Designing a minibinder against an OmpR/PhoB-type domain

The target is an OmpR/PhoB-type domain-containing protein from Alphaproteobacteria. Its sequence, possibly one domain of a larger protein, is: MQMQANIVASGEAGRAGCCPHCGRSAETVIKRGAIVVTSDPLEILWNGRPVPLSPTEAHVFRTIAIRGRATYAAIDAALEAFGSNPATRPVVMMRIRRKFASVGCSDPFIRLGQHGVRLHIEADANGSTATVIGMGIDQVRIS

The site is mostly helical. A87, T88, P90, V91 and M94 form a largely nonpolar patch, bordered by R89, R95, R97, R98 and, on a strand, R111. The acidic D76 and D107 lie nearby.

The binder has 64 residues, meets the site with its second and third helices, and starts as: NRVERIVRRFRKAVEEVVKKYSSRSEKEEAVEKLYFKLIKLLEGDSDILKEVMSKASDITDDLL

All structures and shifts in binding here come from a computer model that rates predicted interfaces, not from measurement. Changes are always in the binder, and each mutant is built on and compared with the current lead, initially the starting design.

The first mutant changes E to W at position 29 and E to Y at position 32. E29 grazes target R98, while E32 lies against V91 and R95 and forms salt bridges with R95 and R98. The mutant comes out far behind in the prediction. It has no reliable pose, plausibly because aromatic rings cannot replace the negative charge facing those arginines.

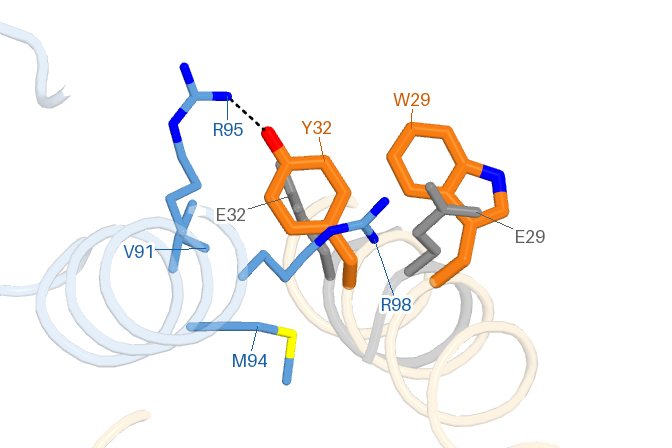
E to Y at 32 and E to W at 29 near target V91, M94, R95 and R98, with old side chains gray, new ones orange and target residues blue. Throughout, dashed lines are the polar contacts of just the one model drawn; a bond that most other predictions lack is treated as absent in the text.

Next come E to L at position 28 and Y to S at position 35. Both old residues rest on target M94, and Y35 also covers P90 and V91. By the score, this pair is far inferior. The model cannot place the binder with confidence; serine probably leaves much of the nonpolar patch uncovered.

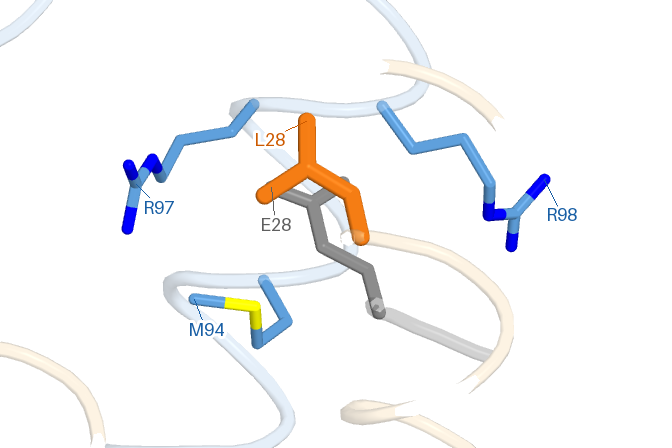
E to L at 28, with target M94, R97 and R98.

E to H at position 32 is paired with D to K at position 61, replacing the partner of target R95 and R98 and an aspartate lying against R111. The prediction puts this mutant far behind. Again the pose is uncertain. Removing two acids and adding a lysine likely suits this arginine-rich surface poorly.

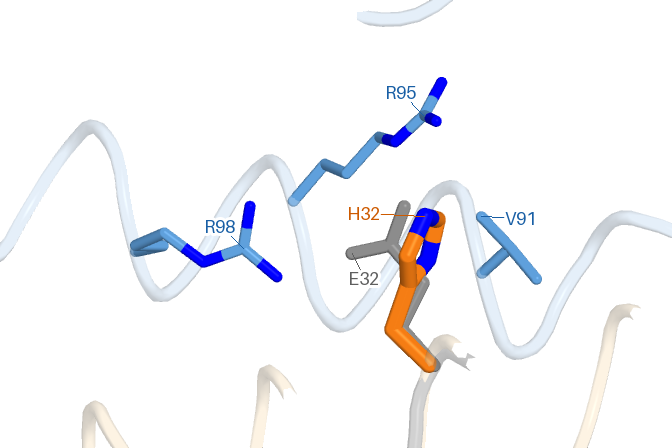
E to H at 32, laid onto the earlier pose, with target V91, R95 and R98.

Another mutant carries E to H at position 28, which contacts target M94, and D to E at position 58, which only brushes R111 and Q114. It is inferior by the score. H28 reaches both M94 and R97, and E58 stays marginal, but the binder's Y35 loses M94, which may outweigh the added contact.

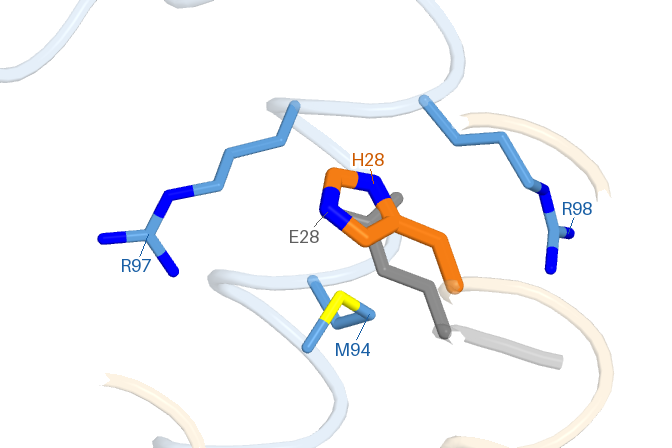
E to H at 28, with target M94, R97 and R98.

F to E at position 36 comes with M to A at position 53. F36 sits on target V91 and R95, and M53 on A87 and P90. This one falls behind in the prediction. E36 bridges to R95 but leaves V91, and A53 keeps only A87. The new charge pair apparently does not repay the lost nonpolar packing.

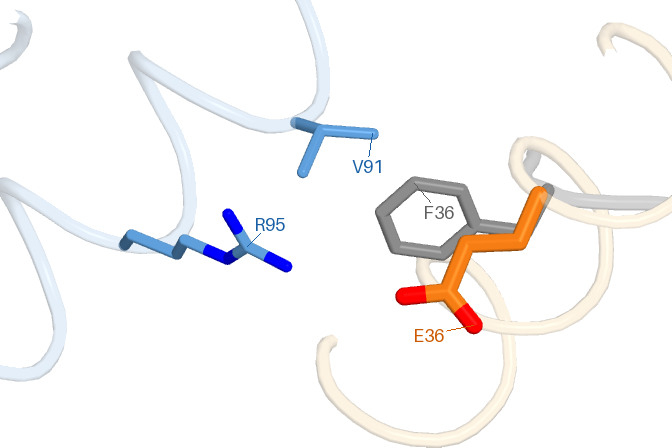
F to E at 36, with target V91 and R95.

E to D at position 32 and Y to K at position 35 alter the acid bridging target R95 and R98 and the ring covering P90, V91 and M94. The result is far inferior by the score. No dependable pose emerges. Aspartate has less reach, and lysine would bring positive charge to a nonpolar patch among arginines, so either could be responsible.

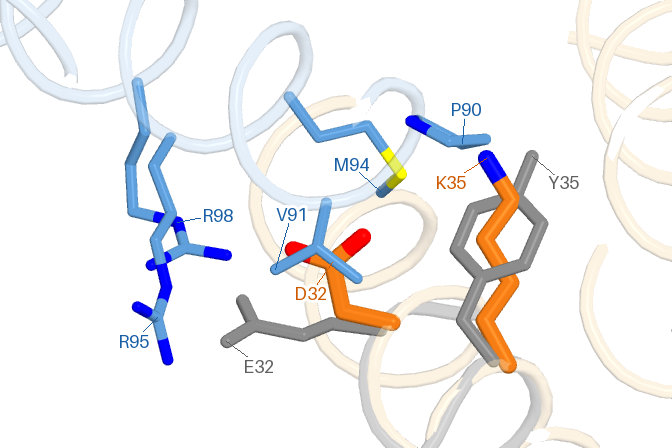
E to D at 32 and Y to K at 35, laid onto the earlier pose, with target P90, V91, M94, R95 and R98.

Now the changes are I to F at position 39, which touches target T88, and L to Y at position 63, which has no lasting contact. The mutant comes out behind in the prediction. F39 adds A87, but the binder's F36 loses V91 and its R24 approaches the like-charged R97. The larger ring may nudge the helix out of place.

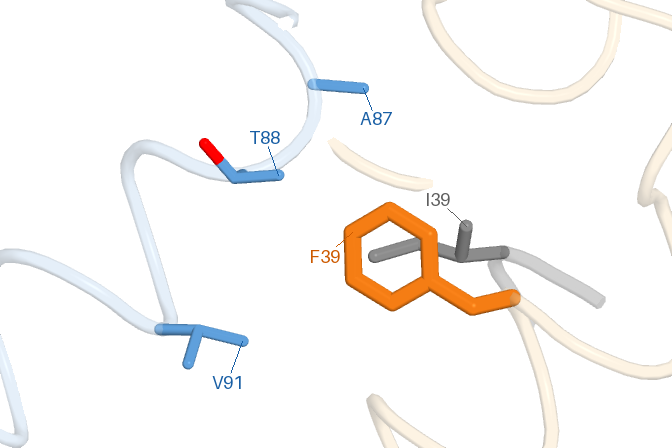
I to F at 39, with target A87, T88 and V91.

E to M at position 28 accompanies D to E at position 61, where the old residues lie against target M94 and R111 respectively. This mutant is superior by the score and becomes the current lead. M28 spreads across M94, R97 and R98, while E61 keeps R111 and adds a salt bridge to R97. Elsewhere in the binder, R24 pairs with D107 despite nearing R97, E29 settles against R98, and E32 leaves V91. Flexible methionine probably suits M94 and the arginine stems, and glutamate's extra carbon extends its reach, though their shares cannot be separated.

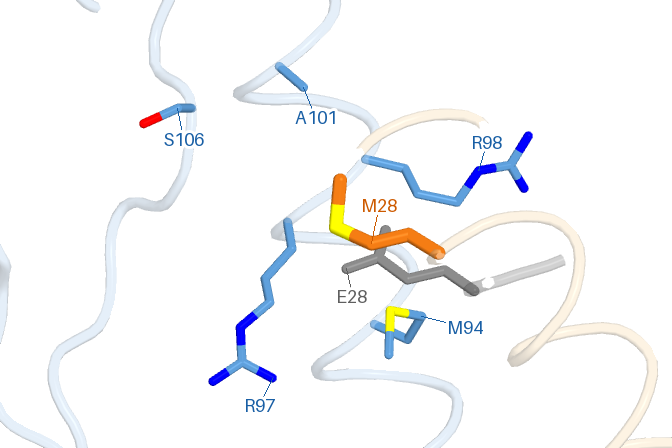
E to M at 28, with target M94, R97, R98, A101 and S106.

On that background come E to K at position 29 and I to L at position 39. E29 now has a salt bridge with target R98, and I39 just skims V91. The pair comes out ahead in the prediction, and both changes are kept. K29 lies against R98, like charge beside like, and L39 lightly touches A87, T88 and V91. These contacts do not explain the gain.

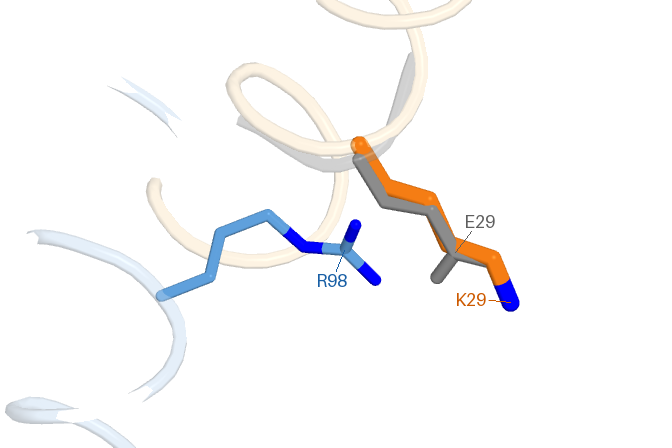
E to K at 29, with target R98.

The following mutant has S to G at position 22, a loop residue with no regular target contact, and D to E at position 62, which in the current lead forms a salt bridge with target R111. By the score it is inferior. G22 makes no contact either, and E62 only grazes R111, so the lost bridge is a likely cause.

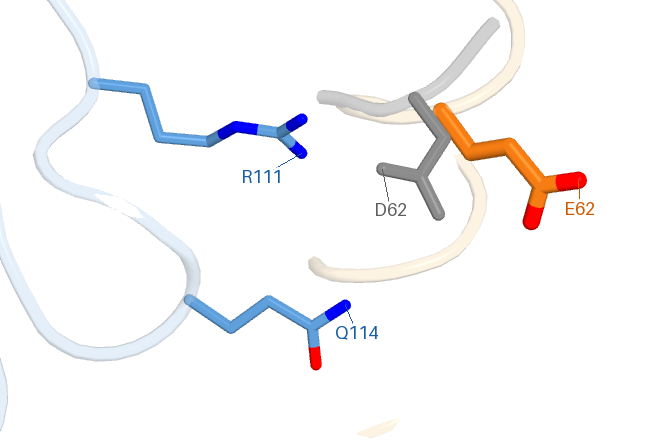
D to E at 62, with target R111 and Q114.

D to E at position 62, the partner of target R111, is also combined with L to F at position 64, which has no stable contact. This version also trails in the prediction. F64 finds no partner and the bridge again disappears. The repeated pattern suggests that the shorter acid fits better here.

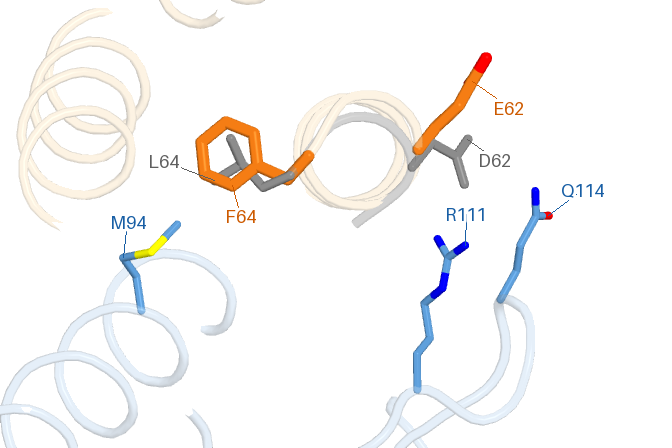
D to E at 62 and L to F at 64, with target M94, R111 and Q114.

F to Y at position 10 is tried with F to L at position 36. F10, in the first helix, makes no sustained target contact, whereas F36 rests on V91 and R95. The mutant proves superior by the score and takes over as the current lead. Y10 stays out of the interface, L36 keeps only V91, and the binder's K50 gains a salt bridge to D76. The smaller leucine may let the helices seat better, although Y10 could contribute indirectly.

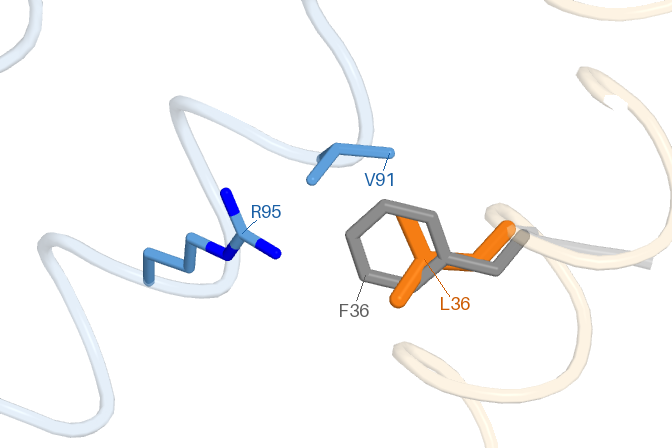
F to L at 36, with target V91 and R95.

E to Y at position 32 and S to D at position 57 then replace the bridge to target R95 and R98 and a small residue against P90. The prediction leaves this mutant far behind. The binder adopts a different pose, with Y32 on P55 and F82 and D57 hydrogen bonded to T56. Losing the bridges, or putting a charge against proline, presumably disfavors the original arrangement.

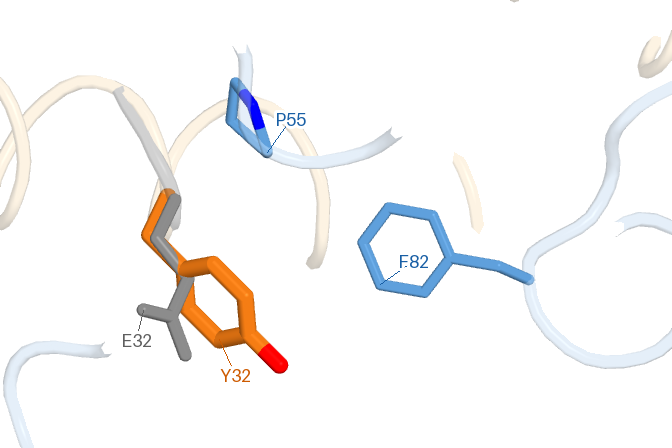
E to Y at 32 near target P55 and F82, with the old binder laid onto the new pose.

E to D at position 32 and Y to F at position 35 again involve the residues on target R95 and R98 and on P90, V91 and M94. This mutant is far inferior by the score. Both new residues retain the old contacts, and K29 even moves away from R98, so the contacts leave the drop unexplained. Glutamate's length or tyrosine's hydroxyl may matter.

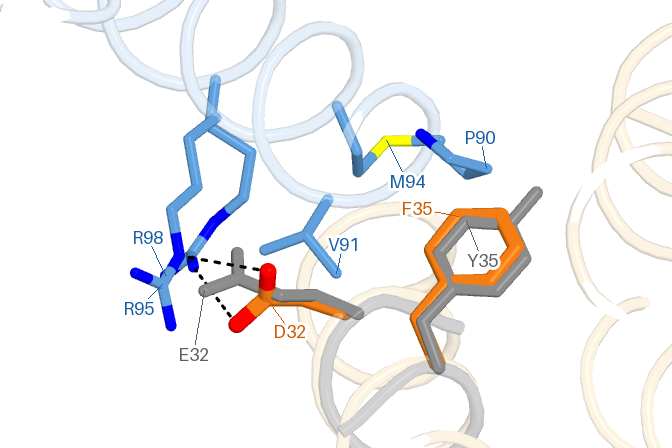
E to D at 32 and Y to F at 35, with target P90, V91, M94, R95 and R98.

E to Q at position 32 is joined by M to Y at position 53, changing the acid facing target R95 and R98 and the methionine over A87 and P90. The pair lands far behind in the prediction. Q32 shifts to V91 and M94, while Y53 hydrogen bonds to D76, R89 and the P86 backbone. Other contacts form too, but binder M28 and Y35 lose M94, and K50 loses D76. The additions seem a poor exchange for salt bridges and central packing.

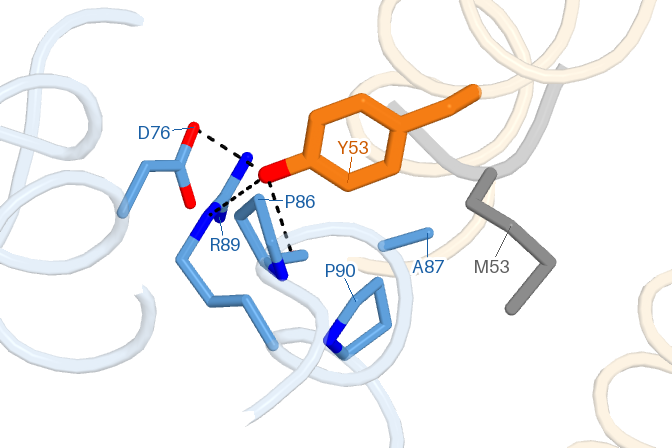
M to Y at 53, with target D76, P86, A87, R89 and P90.

M to Y at position 28 and Y to W at position 35 enlarge two residues that share target M94, with M28 also on R98 and Y35 on P90 and V91. The score rates this mutant far inferior. It yields no trustworthy pose, perhaps because the bulkier rings crowd M94.

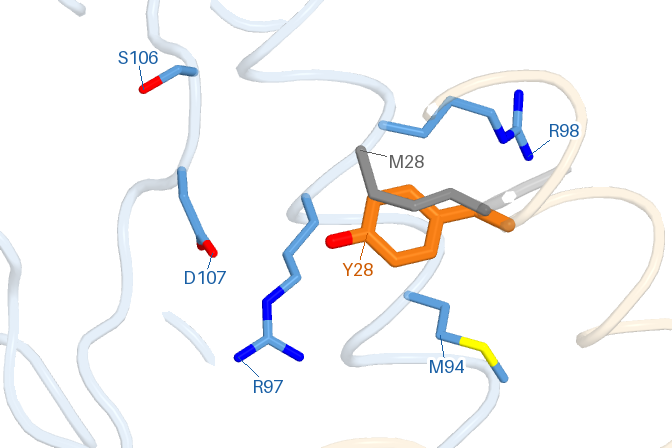
M to Y at 28, with target M94, R97, R98, S106 and D107.

V to A at position 7, which has no persistent target contact, comes with M to E at position 28, which lies on M94 and R98. The mutant comes out far behind in the prediction. E28 keeps both partners, and binder Y35 and S57 gain hydrogen bonds, but Y35 loses M94 and L49 loses A87. Glutamate probably suits this spot less than methionine, though A7 might also loosen the binder's fold.

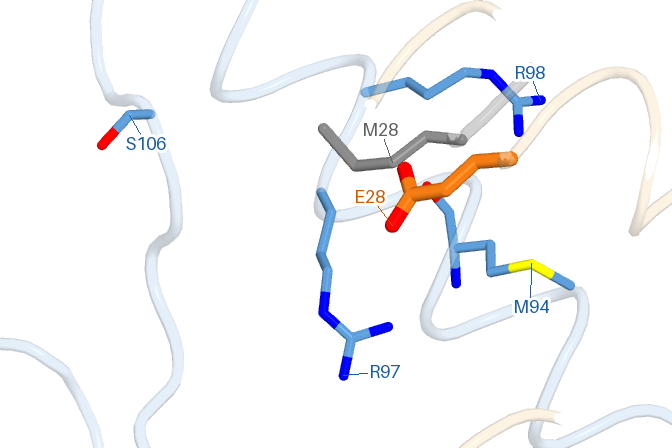
M to E at 28, with target M94, R97, R98 and S106.

The best design overall carries Y10, M28, K29, L36, L39 and E61. It is far superior to the start by the score, with a confidently predicted interface: NRVERIVRRYRKAVEEVVKKYSSRSEKMKAVEKLYLKLLKLLEGDSDILKEVMSKASDITEDLL

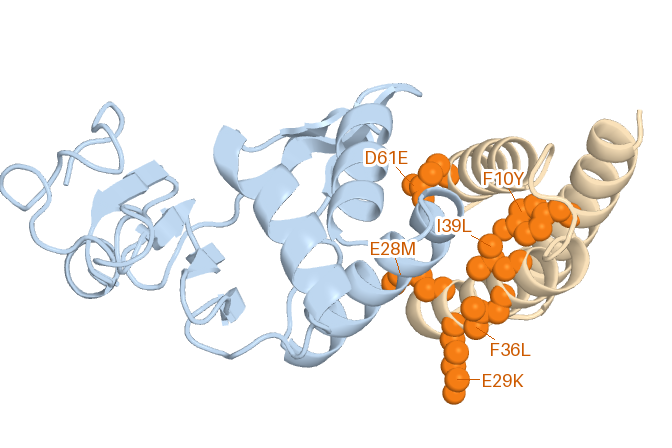
The final complex, with the target pale blue, the binder pale orange and side chains that differ from the start as orange spheres.

The predictions favor a binder that covers the target's nonpolar patch and places acids against the surrounding arginines. In the center, they favor tyrosine at binder position 35 over P90, V91 and M94, flexible methionine at 28 and valine at 31 on M94, and leucine at 36 on V91. Binder L49, M53 and the small S57 cover A87 and P90.

Around the edge, acid length seems to count: glutamate at 32 for target R95 and R98, glutamate at 61 for R97, and aspartate at 62 for R111. Binder R24 and K50 answer the target's D107 and D76, while position 29 tolerates lysine.

Every mutant that replaces binder E32 or Y35 falls far behind in the prediction, even with conservative substitutions, although each carries two changes. The predictions therefore favor leaving both alone, and avoiding rings at 28 and 39, an acid at 36, lengthening at 62, and new polar contacts that cost packing on M94.